Client: My target is the M949_RS01915 family surface polysaccharide biosynthesis protein from Enterobacterales, possibly one domain of it: MILTNKIKLALFLVTLPVMSSFASSFTKEFVRIDGVHKVRIDIQEENLGDVKNSTITASEYVKNKKIWSLVDFVNKCPLDINMALIKGSFEVKKINDSLDTVLFAYTIGCVGGLDPVAVKYFAYENGIKHSLRGEERMITPDGVIDNNIRPLPDTNLKNNILLHKYMLKNWCKASTVVWSKHILIKH

My starting nanobody, numbered sequentially, is: QVQLVESGGGLVQAGGSLRLSCAASGYTLGIRAMGWFRQAPGKEREGVAAMIFSGGIALYADSVKGRFTISRDKGKNTVYLQMDSLKPEDTATYYCAAVELIWGGSYEYHWGQGTQVTVSS

Structure prediction before any mutation:
Amino acid sequence: MILTNKIKLALFLVTLPVMSSFASSFTKEFVRIDGVHKVRIDIQEENLGDVKNSTITASEYVKNKKIWSLVDFVNKCPLDINMALIKGSFEVKKINDSLDTVLFAYTIGCVGGLDPVAVKYFAYENGIKHSLRGEERMITPDGVIDNNIRPLPDTNLKNNILLHKYMLKNWCKASTVVWSKHILIKH
Amino acid sequence: QVQLVESGGGLVQAGGSLRLSCAASGYTLGIRAMGWFRQAPGKEREGVAAMIFSGGIALYADSVKGRFTISRDKGKNTVYLQMDSLKPEDTATYYCAAVELIWGGSYEYHWGQGTQVTVSS
Repeated sequence: MILTNKIKLALFLVTLPVMSSFASSFTKEFVRIDGVHKVRIDIQEENLGDVKNSTITASEYVKNKKIWSLVDFVNKCPLDINMALIKGSFEVKKINDSLDTVLFAYTIGCVGGLDPVAVKYFAYENGIKHSLRGEERMITPDGVIDNNIRPLPDTNLKNNILLHKYMLKNWCKASTVVWSKHILIKH
Repeated sequence: QVQLVESGGGLVQAGGSLRLSCAASGYTLGIRAMGWFRQAPGKEREGVAAMIFSGGIALYADSVKGRFTISRDKGKNTVYLQMDSLKPEDTATYYCAAVELIWGGSYEYHWGQGTQVTVSS
């Protein structure tokens, strides 16, 4: 006999989260006696709906052997995520004798309002990490926003006088952000 | 690197409204602000409105305050210019701009190709 109540088909619509990802890659090369050294910096951002993740990875290789690597990240940011290599900061330079020093700076943070983001400035020399860490100095129509904090060197940088001086010279150039009505004026 | 595509221009009567949009693509991570400039025939290009991304701060030229509103979507890739109470003097080519902070604390401007807004009397 035909069933008067048809089997109720409970259709569960499985809605997967909308995920998006974005990646940027930056490379430089230099030649030493042991071969071609390749430096790569990658930034990946994942949009997970209401929050975002971002990761920066930096490394140096020669003959497919890793000399050093750096990983940094902002996870589950519900605010404005900021993870950006500062344009023009990525260089290979001879600072100490004939050594090749890899330098780069990036902003990192999960920020709202006019809060300064962190700035991290790295140098790798003979595979040894040297760092300056601090915050953006922000100039707005209503004044300057900073914590009057000098950037902090790590132990390796304190012990490398020439590199420390070089990085400090460039710190103010890397860390200052100006937001004024001058944005409305063509330069 | 950064590509900007404007849309929403057109012909409108005085007192009318238009909504411009600008979509950014490519490498956008270093962009700190986006905004709109305009240029009428025979005049210099002038700033109209800007959105500073940190804090969502809107800046306006005095000539458009109270009539124009800049906004940004949650995806951070698109800004809008709502233009209300349009006047014939608002007739211009409107350009989207993206402002990149670069090493040394200066700006680099990236420009769209422009969209025409014509306000008839």

Consultant: All structures and binding changes here are computed predictions, unconfirmed by measurement.

Client: Does binding get worse or better with Ile52→Val/Ile102→Leu?

Consultant: Much better, most likely, so this becomes the reference. Val52 in CDR2 still meets target Trp179, and Leu102 in CDR3 still meets target Lys87. The binder gains contacts with target Glu45, Thr140 and Ile183 while losing some others. The reshaped hydrophobic side chains may seat the loops better, but neither earns individual credit.

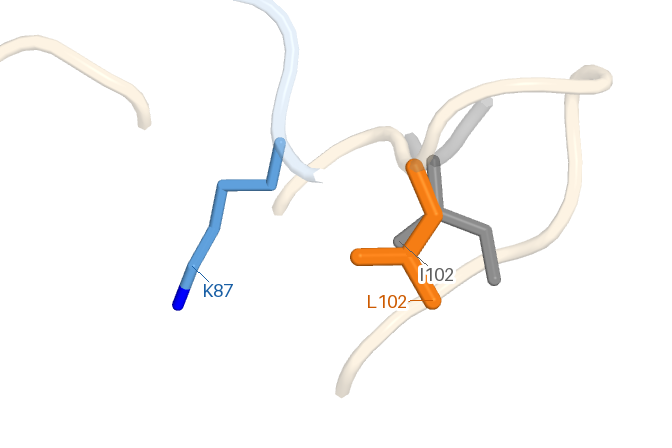
Ile102→Leu beside target Lys87, with the old side chain gray, the new one orange and target residues blue. In every panel, a dashed line is a polar contact in that particular model; the text goes by what most predictions agree on, which may be fewer bonds.

Client: Any binding benefit from Leu101→Val?

Consultant: Yes, a predicted benefit, and we carry it forward. This CDR3 position touches target Val177 and Trp179 either way. A compact hydrophobe apparently suffices, though the contacts don't explain the gain.

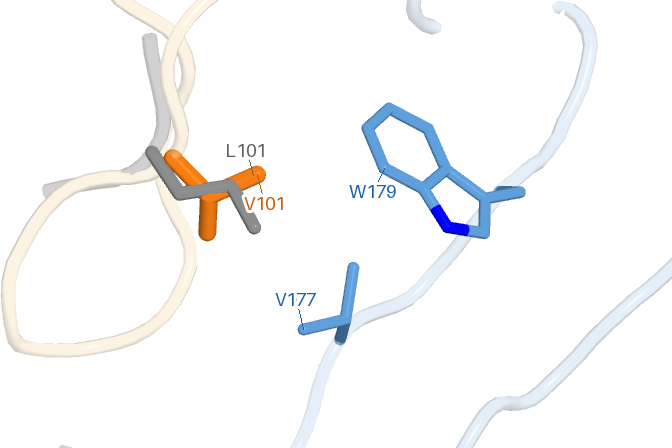
Leu101→Val beside target Val177 and Trp179.

Client: Is binding enhanced by Gly30→Leu/Leu59→Ser?

Consultant: No, the prediction is greatly diminished binding, with no reliable pose. Gly30 in CDR1 only grazes target Ala84, while Leu59 in CDR2 rests against target Pro141 and Ser180. Crowding at 30 or lost nonpolar contact at 59 could be responsible.

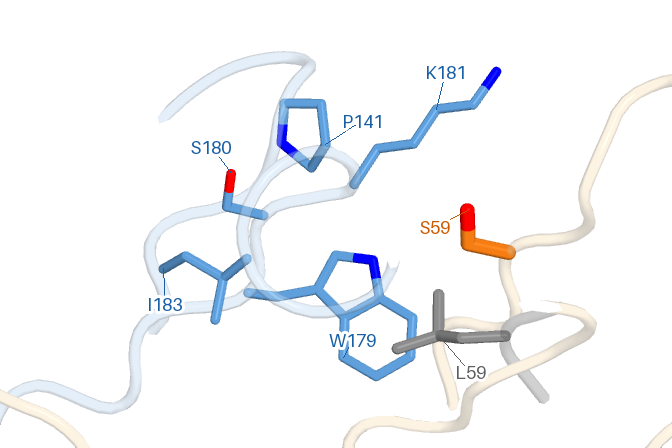
Leu59→Ser near target Pro141 and Ser180.

Client: Hypothetically, would Trp103→Glu/Tyr107→Arg make it a worse binder or a better one?

Consultant: Worse, as modelled, and the pose changes. In CDR3, Trp103 nestles among target Ile86, Tyr121, Asn170 and Ala174, while Tyr107 hydrogen-bonds to target Val178's backbone. Glu103 finds no lasting partner, and Arg107 pairs with target Asp115 instead. Charges seem poor substitutes for these rings.

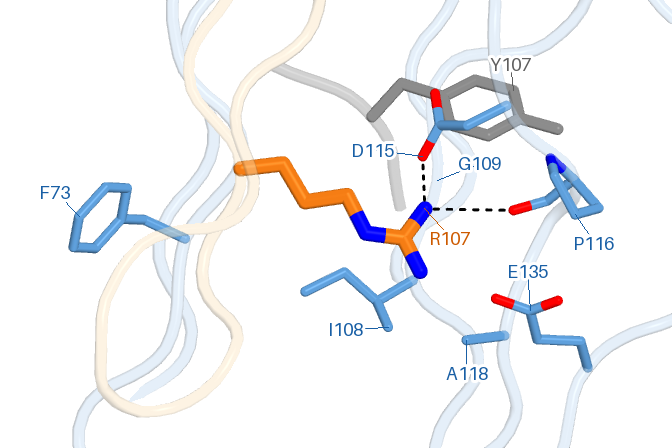
Tyr107→Arg near target Phe73, Asp115 and Pro116, with the old binder overlaid on the new pose.

Client: Imagine the reference with only Thr28→Ser/Arg32→Ser. How would affinity compare?

Consultant: Far lower predicted affinity, without a dependable pose. In CDR1, Thr28 is peripheral, but Arg32 forms a salt bridge with target Glu136 and lies against target Trp179. Serine lacks that charge and reach, making 32 the likelier cause.

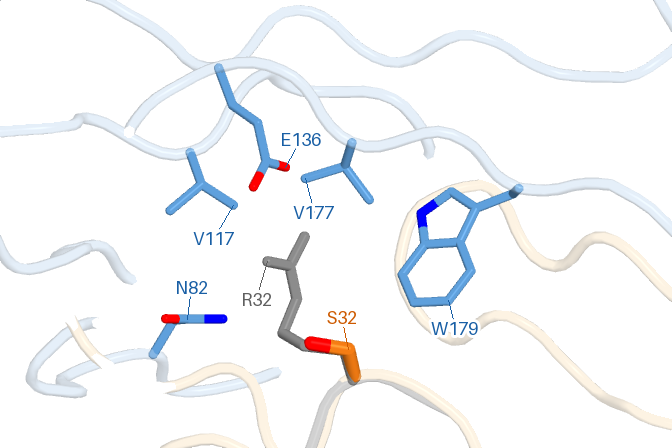
Arg32→Ser near target Glu136 and Trp179, with the variant overlaid on the earlier pose.

Client: With Ile57→Leu/Tyr109→Ile, does the binder become less sticky?

Consultant: Yes, much less sticky in the prediction. Position 57 in CDR2 keeps touching target Thr140. In CDR3, Ile109 meets target His187 but loses the tyrosine's hydrogen bond to target Ile183's backbone. That may matter, although both swaps are suspects.

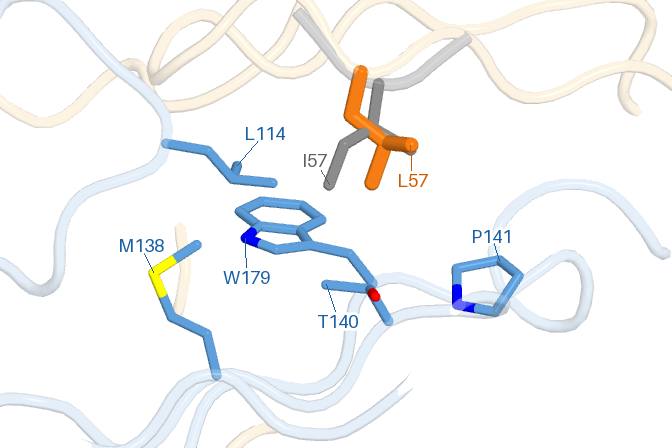
Ile57→Leu near target Thr140 and Pro141.

Client: Is binding worse or better with Gly105→Asp?

Consultant: Much worse, most likely. This CDR3 glycine skims target Lys173 and Thr176, whereas aspartate contacts target Val178. The loop may need glycine's flexibility, or the charge may sit badly against a nonpolar neighbor.

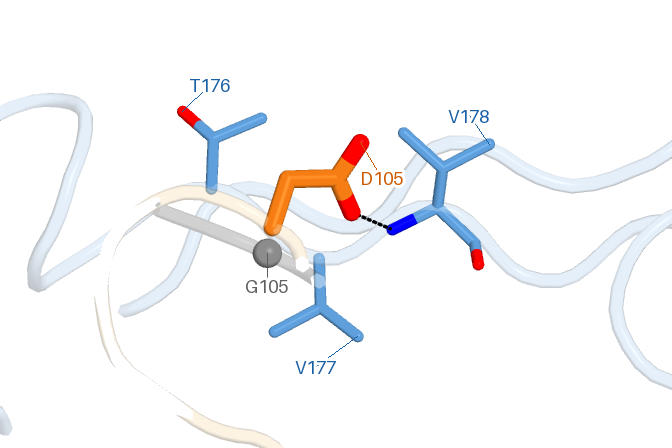
Gly105→Asp beside target Thr176, Val177 and Val178.

Client: Any benefit from Glu108→Gln?

Consultant: No predicted benefit or harm, so the reference stays. The salt bridge from this CDR3 position to target Lys87 fades to a faint contact. It seems dispensable, perhaps because binder Glu100 also pairs with that lysine.

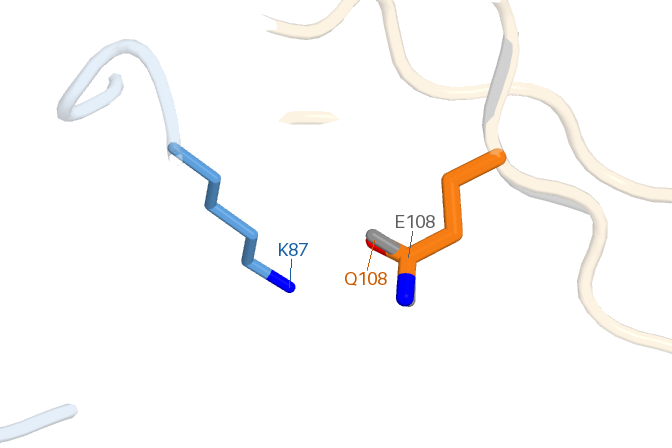
Glu108→Gln beside target Lys87.

Client: Does Arg32→Trp enhance binding?

Consultant: No, predicted binding falls sharply, and no convincing pose emerges. This step isolates position 32. A bulky ring cannot replace the salt bridge to target Glu136, suggesting that the site needs arginine's charge and slender shape.

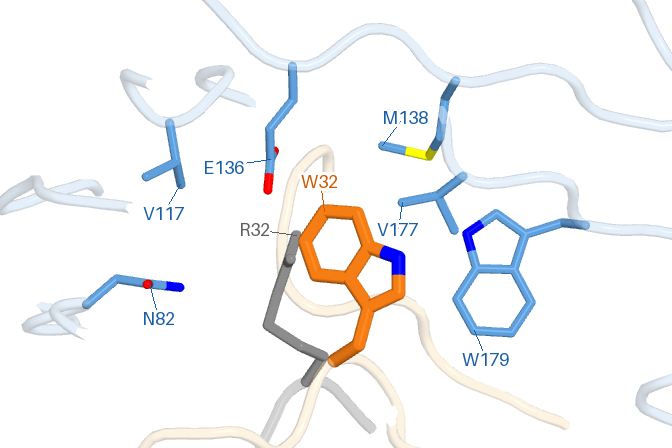
Arg32→Trp near target Glu136 and Trp179.

Client: Would Leu102→Trp/Tyr107→Asn make it worse or better?

Consultant: Far worse, computationally, with the pose left uncertain. Tryptophan may crowd target Lys87, while asparagine lacks the ring that Tyr107 lays against target Trp179 and Ile183. Either could explain it.

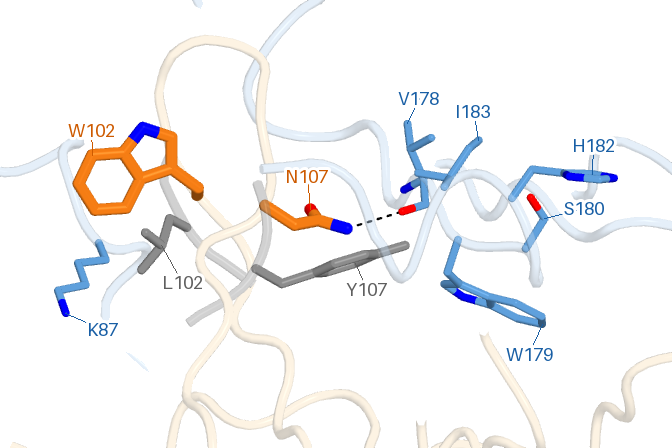
Leu102→Trp/Tyr107→Asn near target Lys87, Trp179 and Ile183.

Client: How would affinity with Arg32→His/Glu100→Tyr compare with the reference?

Consultant: Expect much lower affinity, and no trustworthy pose. The original residues form salt bridges with target Glu136 and Lys87, respectively. Mostly neutral histidine and uncharged tyrosine probably sustain neither, though the cost at CDR3 position 100 alone is unknown.

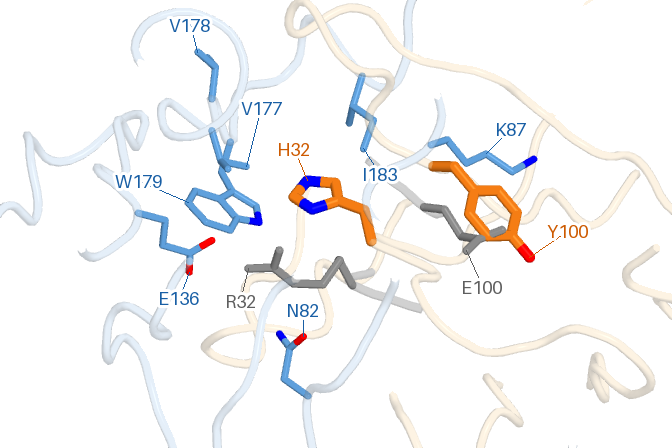
Arg32→His/Glu100→Tyr near target Glu136 and Lys87.

Client: Does Ser54→Tyr/Trp103→Ile make it less sticky?

Consultant: Yes, far less sticky by prediction, with no settled pose. Ser54 in CDR2 touches target Met138, and Trp103 fills a broad site around target Ile86 and Ala174. Isoleucine is hydrophobic but perhaps too small there; Tyr54 could also contribute.

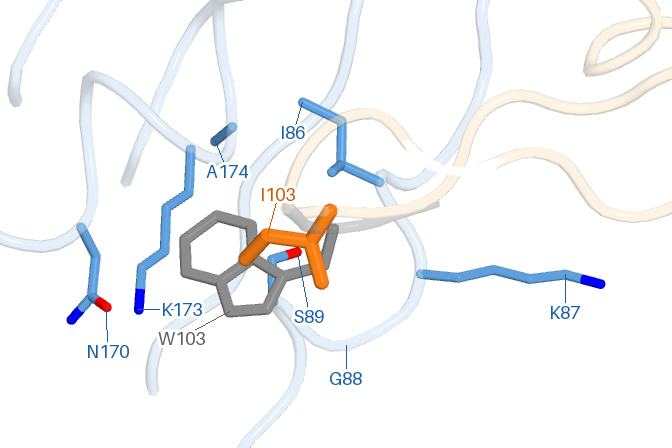
Trp103→Ile among target Ile86, Lys87, Asn170 and Ala174.

Client: Worse or better binding with Leu29→Val/Gly55→Arg?

Consultant: Worse, most likely. The shorter Val29 in CDR1 retains target Glu45 and Met83 but loses target Ser54 and Ile81. Arg55 in CDR2 keeps the backbone bond to target Gly113 and adds contacts with target Leu114 and Ile145. Those additions may not offset the lost reach, or replacing glycine may strain the loop.

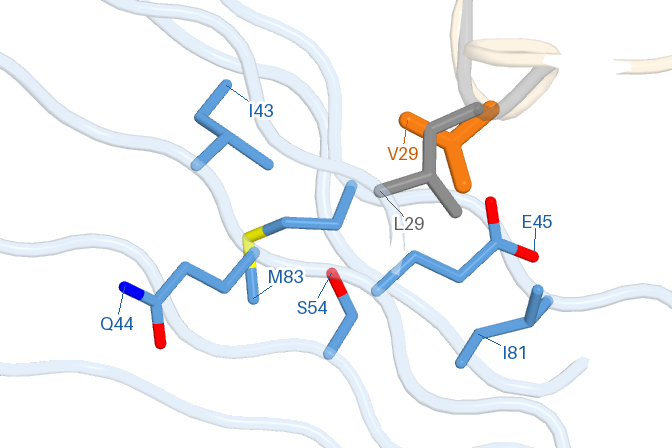
Leu29→Val near target Glu45, Ser54, Ile81 and Met83.

Client: Is there any benefit from Gly26→Val?

Consultant: No benefit and no harm are predicted, so we leave it out. This CDR1 glycine only brushes target Phe22 and Glu45, and valine makes no consistent contact, as suits a position at the rim.

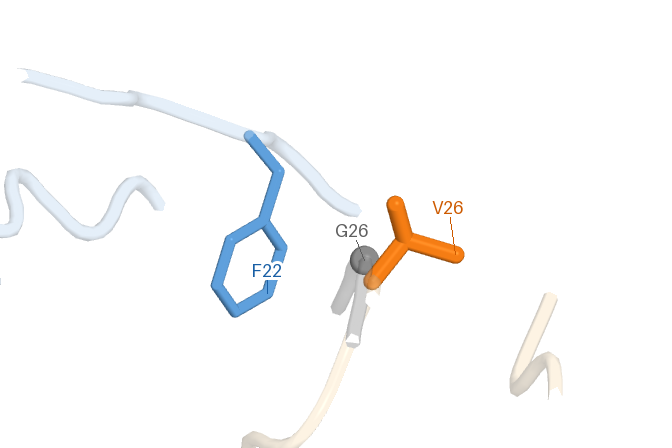
Gly26→Val near target Phe22.

Client: Is binding enhanced by Val52→Pro/Ser54→Arg?

Consultant: No, it is predicted to be greatly diminished. Pro52 keeps target Trp179 and adds target Leu114, while Arg54 contacts target Asp80 and Ile81 in place of Met138. Binder Arg32 also loses target Trp179. Proline's rigid backbone might distort CDR2, but neither swap is isolated.

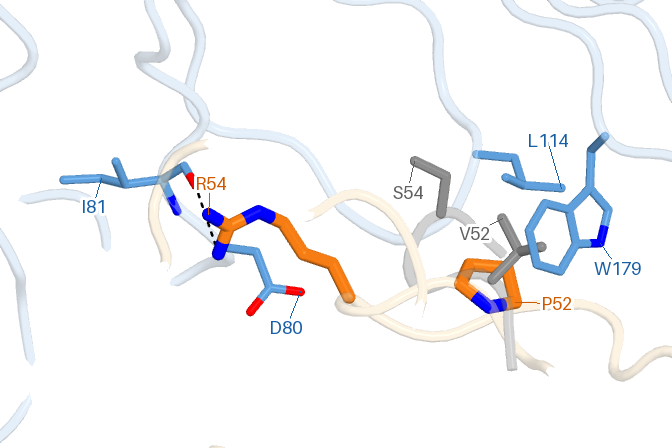
Val52→Pro/Ser54→Arg near target Asp80, Ile81, Leu114 and Trp179, with the old binder overlaid on the new pose.

Client: Hypothetically, is Ile57→Val/Tyr107→Val worse or better?

Consultant: Much worse, as modelled. Val57 loses target Thr140, and Val107 gives up the hydrogen bond to target Val178 and the packing against target Trp179 and Ile183. Both valines seem too short.

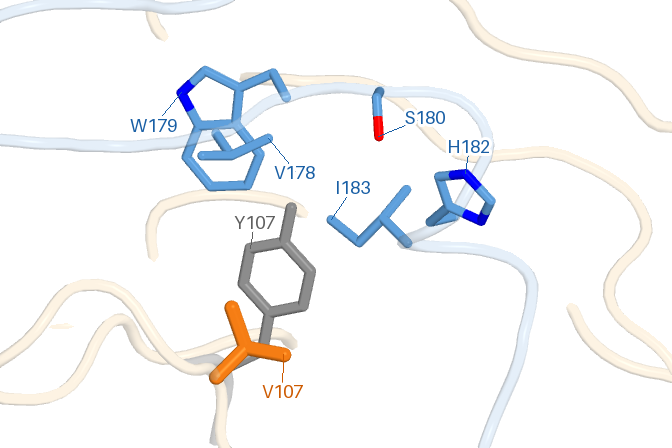
Tyr107→Val near target Val178, Trp179 and Ile183.

Client: Imagine the reference with only Gly30→Ala/Ser54→Arg. How would affinity compare?

Consultant: Higher predicted affinity, making this the new reference. Ala30 still just grazes target Ala84. Arg54 now forms a salt bridge with target Glu136, hydrogen-bonds to the backbone of target Leu114 and Asp115, and rests against target Pro116 and Met138. That network plausibly explains the gain, although Ala30 may contribute. Arginine's different placement alongside Pro52 suggests it depends on the loop's shape.

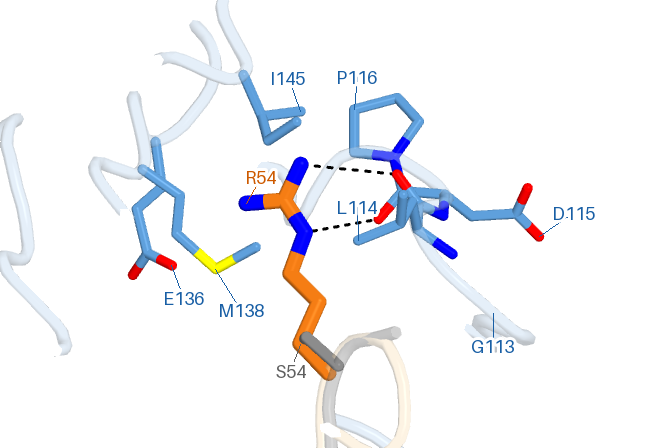
Ser54→Arg among target Leu114, Asp115, Pro116, Glu136 and Met138.

Client: Which design is best overall?

Consultant: The one carrying Gly30→Ala/Ile52→Val/Ser54→Arg/Leu101→Val/Ile102→Leu. It has a confidently modelled interface and is predicted to bind far better than the start: QVQLVESGGGLVQAGGSLRLSCAASGYTLAIRAMGWFRQAPGKEREGVAAMVFRGGIALYADSVKGRFTISRDKGKNTVYLQMDSLKPEDTATYYCAAVEVLWGGSYEYHWGQGTQVTVSS

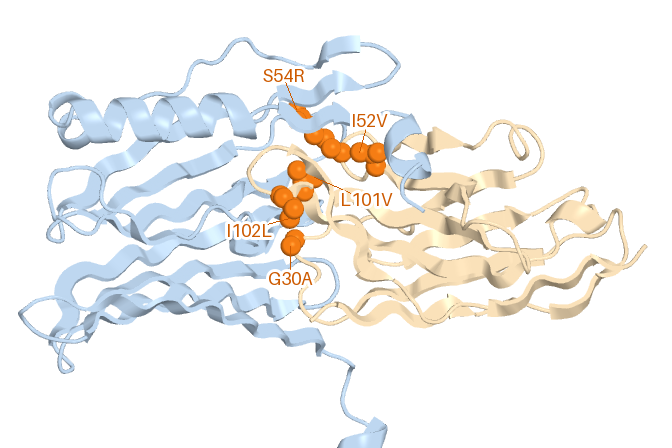
The final complex, with the target pale blue, the binder pale orange and the changed side chains as orange spheres.

Client: What does this target want from a binder?

Consultant: The predictions favor modest hydrophobes at binder positions 52 and 101, around target Trp179, and leucine at 102, against target Lys87. They favor arginine at 32, and probably at 54, facing target Glu136. Keep Gly105 and a small residue at 30.

Paired swaps suggest, less firmly, keeping Trp103 in its broad site, Tyr107 and Tyr109 for their hydrogen bonds to the target backbone, and Leu29, Ile57 and Leu59 for nonpolar contact. Positions 26 and 108 look tolerant. Avoid replacing Arg32, putting aspartate at 105, or trading the CDR3 aromatics for smaller or charged residues, and be wary of proline at 52.